The starting design was an 86-residue helical minibinder, modelled against a bacterial DUF2190 family protein.

Target sequence: MASGPAKFVQEGGSIDYTPGADVLVGAVVVQADLIGITQAPIKAGQLGSIAVTGVFDFNKAVGAGSAIPAGTLTYWDAAAQNATKNAAAGANKLIGKAVKATVDADTIVRVRLQQ

Starting binder sequence: DRLRRYRMRRLNRDINYFYQELLEKIENGASAEEIERLIDKGEDLEEEAKELLEEYEDLDFRRIAANARNYQEVGRDYREEARAAA

Structure prediction before any mutation:
Amino acid sequence: MASGPAKFVQEGGSIDYTPGADVLVGAVVVQADLIGITQAPIKAGQLGSIAVTGVFDFNKAVGAGSAIPAGTLTYWDAAAQNATKNAAAGANKLIGKAVKATVDADTIVRVRLQQ
Amino acid sequence: DRLRRYRMRRLNRDINYFYQELLEKIENGASAEEIERLIDKGEDLEEEAKELLEEYEDLDFRRIAANARNYQEVGRDYREEARAAA
């Protein structure tokens, strides 16, 4: 056999994505445990891509107990459309780690994608 | 290798500049003719990505081509709106 069961395809900073409905740029796409971010508007049925690496700003809830410290595992709450430190027992899928600290009043958290 | 990565980075940069210019023109109310010239740039970039996909067989070039095409579609939608309003 000339090679093993795996073959290089790409470096994989972004991967193929074809949405079932129109999506805007900056949409958070959840594919089971995979989080990806659209980098272009993509019409339904058209081939596009989602970034699976990189550092992105995500909306964050405000209020008591909502601060996310630097280095904290940060999850996507798809229902609220917010990043959160709360895994909700796996209901919220892992985005990655916050790269700088936030306080309760912050509306944005900066996260490096790491799944 | 080094040449493939260089070509990829340059092409990504050019596509991003194309899209930024397109969005600025749309925001400033550019004519359908002006947008059409930008769409031509996007088509050239898409074709370059497809040629590099064929040469290197690296699927990152396919996604670059798809991004270039999706950016062009933003321009085409605007062009059609501008023509309908004229």

Every structure and binding outcome described here was predicted by computation, and none was measured in an assay.

The binder laid its third helix across the target's strands and loops. At one end, binder Leu59 and Asp60 met the target's Val9–Glu11 loop, helped by Arg5 from helix 1. In the middle, binder Arg62, Arg63 and Asn67 faced the target strands carrying Ser14–Asp16 and Ser49. At the far end, binder Tyr71 and Val74 rested on target Ala40 and Pro41, while binder Glu73 and Asp77 paired with target Lys43.

## Variant 1: positions 60 and 73

Asp60→Glu/Glu73→Lys gave a poorer predicted binder than the start. Asp60 had hydrogen-bonded to target Gln10 and the Glu11 backbone, and Glu73 had formed a salt bridge with target Lys43. The variant could not be placed reliably, so repulsion between the two lysines remained only a plausible cause.

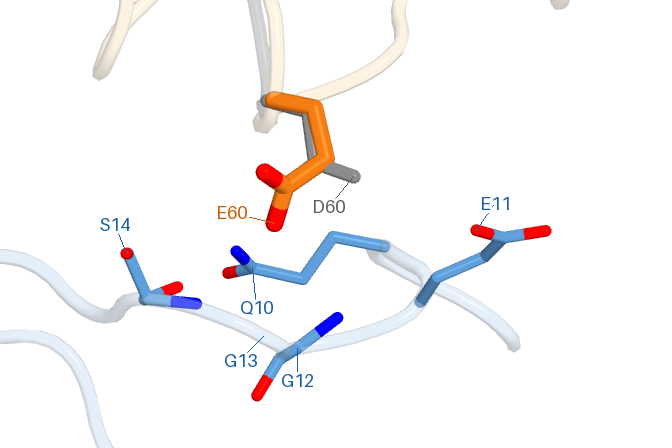
Asp60→Glu, overlaid on the earlier pose, with the old side chain gray, the new one orange and target Gln10–Ser14 blue. Throughout, dashed lines are the polar contacts of just the one model drawn; only those that persist from model to model count as bonds in the text.

## Variant 2: positions 62 and 63

Arg62→Val/Arg63→Met was expected to hurt binding. Hydrophobic side chains could replace neither Arg62's salt bridge to target Asp16 nor Arg63's hydrogen bonds to target Gln10 and the Ser14 backbone. That was the likely cost, although no dependable pose emerged.

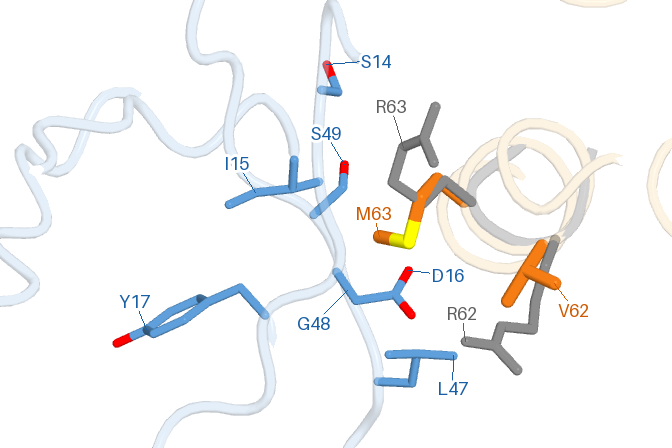
Arg62→Val/Arg63→Met, overlaid on the earlier pose, near target Ser14, Asp16, Leu47 and Ser49.

## Variant 3: positions 63 and 69

Arg63→Asn/Arg69→Asn was computed to be highly favorable and became the current lead. Where arginine had lain across the strands, Asn63 hydrogen-bonded to target Gln10, Ser14 and Asp16. Binder Arg4, Asp58 and Asp60 also gained loop contacts, suggesting that a compact amide let the helix seat better. Position 69 went from no steady contact to grazing target Gln46 and probably mattered less.

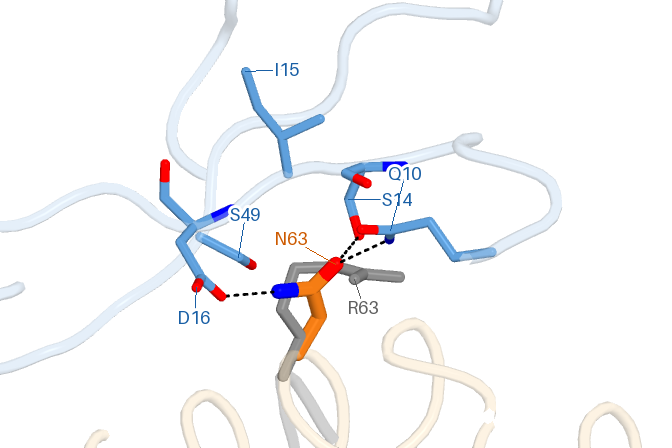
Arg63→Asn among target Gln10, Ser14, Ile15, Asp16 and Ser49.

## Variant 4: positions 59 and 67

Leu59→His/Asn67→Arg made a better predicted binder, and both changes were carried forward. His59 kept leucine's backbone hydrogen bond to target Val9 and its packing against Val9 and Gln10. Arg67 gave up a hydrogen bond to target Ser49 and only brushed Gln39 and Ala40. Binder Asn70 and Glu73 gained some packing, but the contacts offered no clear explanation.

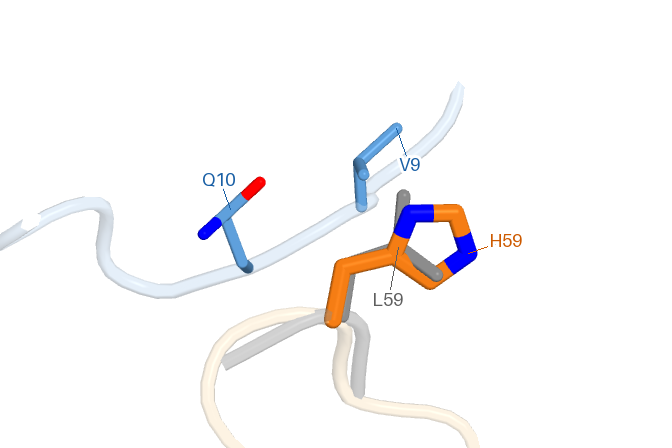
Leu59→His beside target Val9 and Gln10.

## Variant 5: positions 59 and 67

His59→Pro/Arg67→Asn was computed to be strongly unfavorable against the current lead. Proline still lay against target Val9 and Gln10, but the backbone hydrogen bond to Val9 disappeared, as might be expected of a residue with no amide hydrogen. Asn67 simply recovered its earlier bond to target Ser49, leaving proline the likelier culprit.

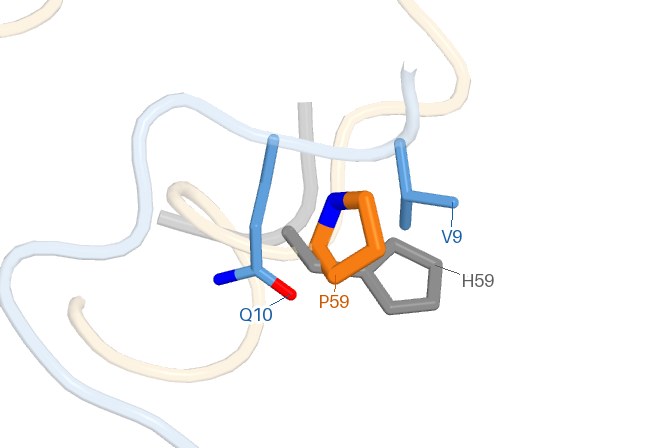
His59→Pro beside target Val9 and Gln10.

## Variant 6: positions 33 and 63

With Glu33→Ala/Asn63→Arg, the design was a much poorer predicted binder. Position 33, on helix 2, made no steady target contact in either form. Arg63 gained a salt bridge to target Asp16 but lost the hydrogen bond to Ser14, and binder Asp60 let go of the target's Gly12 backbone. Fit appeared to matter more here than charge pairing.

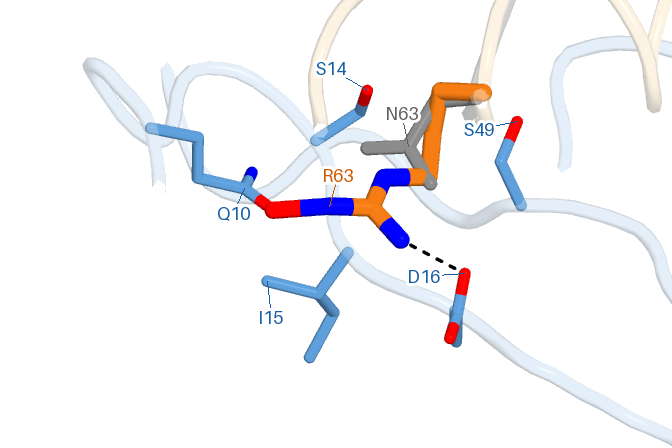
Asn63→Arg among target Gln10, Ser14, Ile15, Asp16 and Ser49.

## Variant 7: positions 4 and 77

Arg4→Tyr/Asp77→Glu was expected to hurt considerably. On helix 1, tyrosine exchanged a salt bridge with target Glu11 for glancing contact with Phe8 and Glu11, whereas Glu77 preserved the pairing with target Lys43. Binder Asn63 also lost its bonds to target Gln10 and Ser14 while gaining one to Ser49, so the disturbance seemed to reach the center.

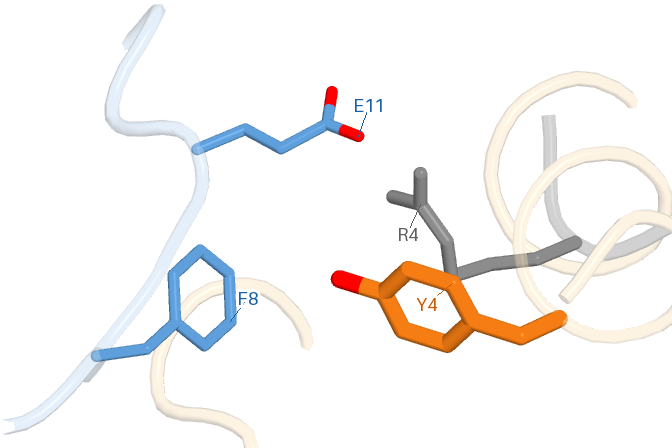
Arg4→Tyr near target Phe8 and Glu11.

## Variant 8: positions 70 and 73

Asn70→Thr/Glu73→Asp yielded a poorer predicted binder. Threonine touched its surroundings only lightly and lacked Asn70's hydrogen bond to the target's Leu47 backbone. The shorter Asp73 bonded to target Gln46 instead of pairing with Lys43. Both side chains may have lacked the necessary reach.

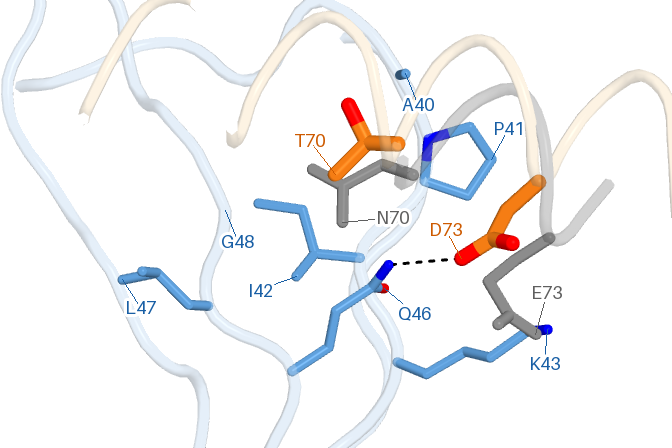
Asn70→Thr/Glu73→Asp facing target Ala40, Lys43, Gln46 and Leu47.

## Variant 9: positions 1 and 67

The pair Asp1→Ile/Arg67→Phe was computed to be unfavorable. Ile1 removed a negative charge near target Glu11, and Phe67 packed against target Gln39 and Ala40, which arginine had only skimmed. Binder Asn70 lost its contact with target Ala40, but otherwise the contacts did little to explain the result.

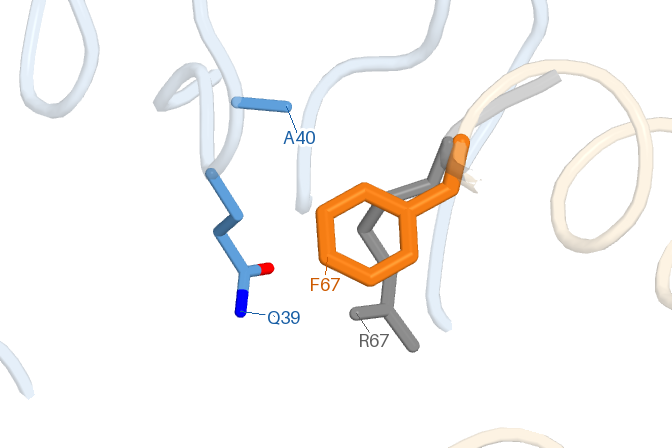
Arg67→Phe beside target Gln39 and Ala40.

## Variant 10: positions 1 and 71

Asp1→Ser/Tyr71→Ile was expected to help, and this variant became the current lead. Serine also removed the charge near target Glu11. Ile71 stayed against target Ala40 without tyrosine's bond to the Gln39 backbone, while binder Asp58 and Asp60 gained bonds to the target backbone at Glu11 and Gly13. Reduced repulsion or easier seating could have contributed, but neither change was tested alone.

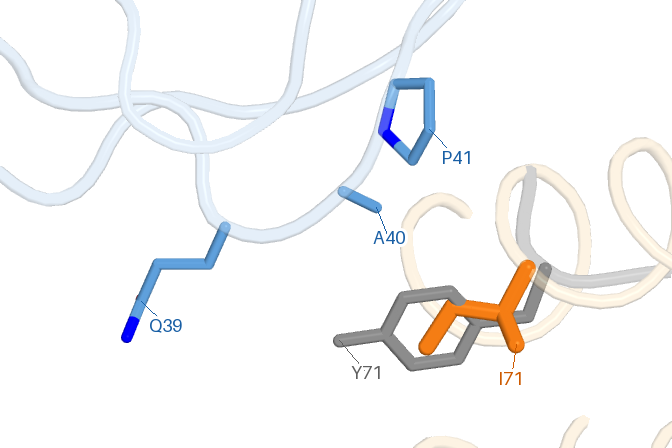
Tyr71→Ile beside target Gln39, Ala40 and Pro41.

## Variant 11: positions 62 and 73

Arg62→Thr/Glu73→Pro produced a far poorer predicted binder. The changes removed salt-bridge partners for target Asp16 and Lys43, and proline probably distorted helix 3 as well. The modelled complex was too uncertain to reveal new contacts.

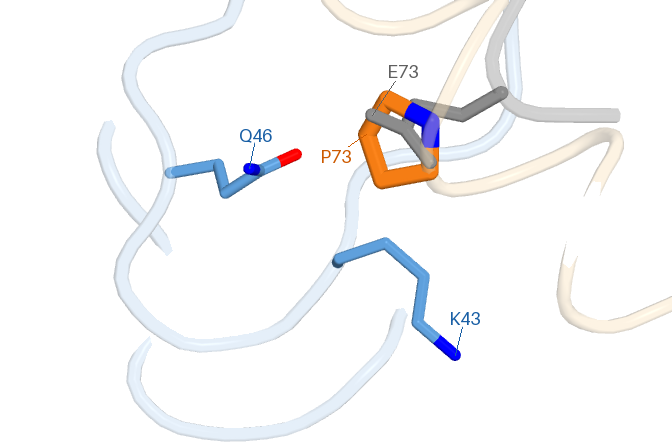
Glu73→Pro with target Lys43 and Gln46.

## Variant 12: positions 58 and 71

Asp58→Asn/Ile71→Thr was expected to hurt. In the loop before helix 3, Asp58 had packed against target Phe8 and Gln10 and bonded to the Glu11 backbone. Asparagine removed a like charge near target Glu11 but kept only faint contact. Thr71, smaller and more polar than isoleucine, scarcely reached target Ala40. Either loosening could have been responsible.

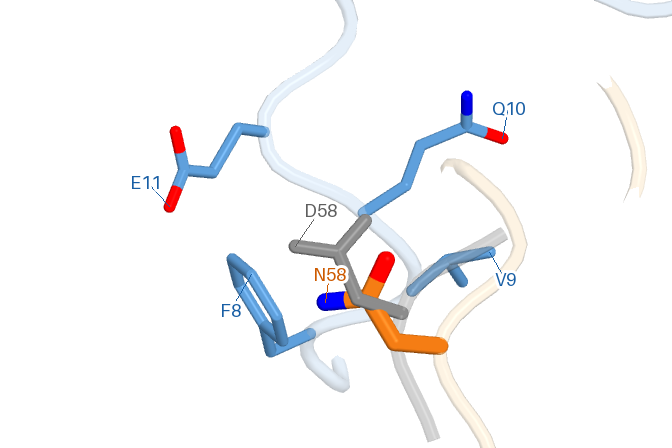
Asp58→Asn along target Phe8–Glu11.

## Variant 13: positions 57 and 60

For Glu57→Phe/Asp60→Gln, the computed effect was very unfavorable. Loop position 57 remained marginal to the interface. Gln60 kept the bond to target Gln10, but its backbone partners shifted from Gly12 and Gly13 to Gly13 and Ser14, and binder Arg67 lost a bond to the target's Gln39 backbone. The glycine turn apparently suited a short carboxylate better than a longer amide.

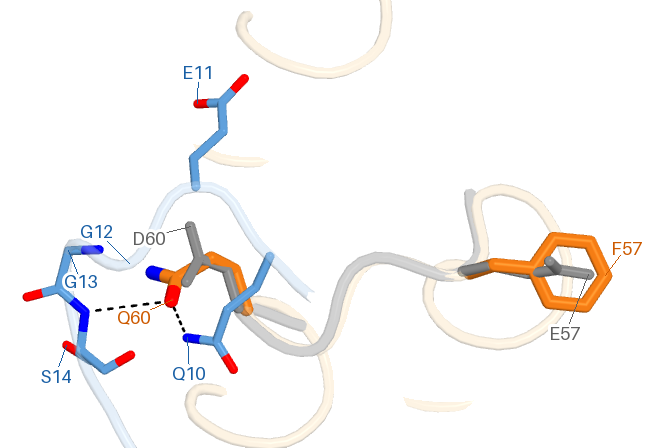
Glu57→Phe/Asp60→Gln with target Gln10–Ser14.

## Variant 14: positions 5 and 70

Arg5→Ile/Asn70→Val resulted in a poorer predicted binder. Ile5 replaced a salt bridge to target Glu11 with simple packing, and Val70 leaned on target Gln46 instead of bonding to the Leu47 backbone. New packing elsewhere seemingly failed to repay these polar losses.

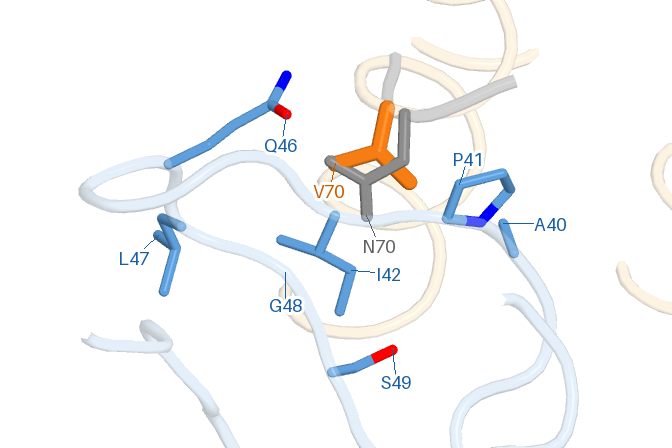
Asn70→Val near target Ala40, Gln46 and Leu47.

## Variant 15: positions 60 and 69

Asp60→Ile/Asn69→Ile was expected to hurt greatly, and no trustworthy pose was found. Asn69 had no steady contact in the current lead, so suspicion fell on position 60, where isoleucine's side chain could not hydrogen-bond to target Gln10, Gly12 or Gly13.

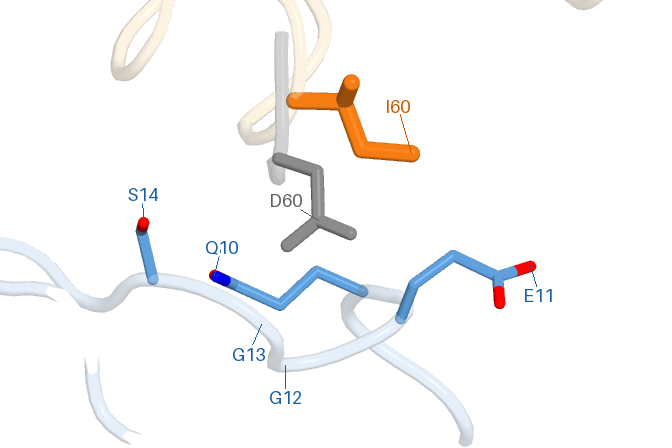
Asp60→Ile with target Gln10–Ser14.

## Variant 16: positions 63 and 70

Asn63→Gln/Asn70→Arg was computed to be strongly unfavorable. One methylene longer, Gln63 still bonded to target Gln10 and Asp16 but lost the bonds to Ser14, Ile15 and Ser49. Arg70 engaged target Gln46 in place of the Leu47 backbone. Binder Ala66 and Ile71 lost packing too, as though the longer side chains propped the helix away.

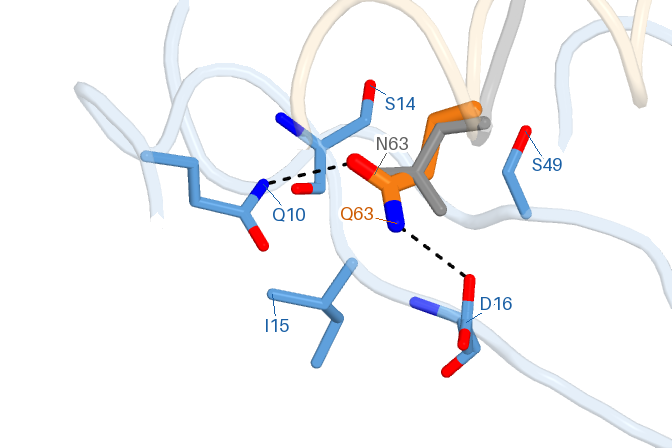
Asn63→Gln among target Gln10, Ser14, Ile15, Asp16 and Ser49.

## The final design and what the target favored

Variant 10 was the best overall and a far better predicted binder than the start. It carried Asp1→Ser/Leu59→His/Arg63→Asn/Asn67→Arg/Arg69→Asn/Tyr71→Ile, and its interface was modelled with confidence.

Final binder sequence: SRLRRYRMRRLNRDINYFYQELLEKIENGASAEEIERLIDKGEDLEEEAKELLEEYEDHDFRNIAARANNIQEVGRDYREEARAAA

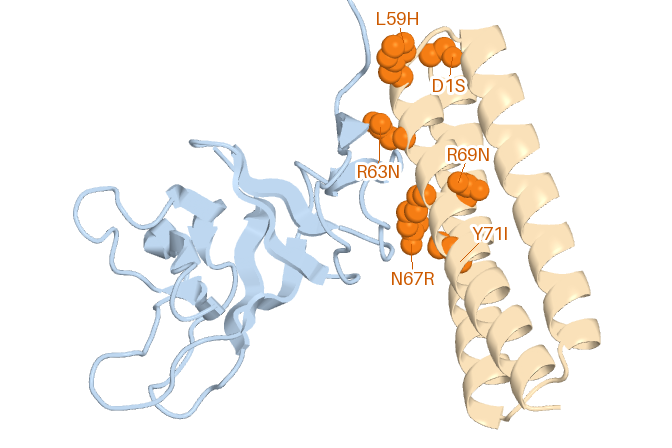
The final complex, with the target pale blue, the binder pale orange and side chains that differ from the start as orange spheres.

The predictions favored a helix with short, precisely placed polar side chains: Asn63 against target Gln10 and the Ser14–Asp16 strand, Asp60 at the target's Gly12–Gly13 turn, and Asn70 at the target's Leu47 backbone. Beside them, binder Asp58 and the backbone of His59 held the target's Phe8–Glu11 loop.

Around that center, the favored designs kept complementary charges, with Arg4 and Arg5 for target Glu11, Arg62 for target Asp16, and Glu73 and Asp77 for target Lys43. Modest hydrophobic residues, Ala66, Ile71 and Val74, covered target Leu47, Ala40 and Pro41, while binder Arg67 reached target Gln39.

Because changes came in pairs, these individual preferences remained inferences. Taken together, the predictions favored avoiding proline in helix 3, longer or hydrophobic replacements at binder positions 60, 63 and 70, and the exchange of the flanking salt bridges for packing.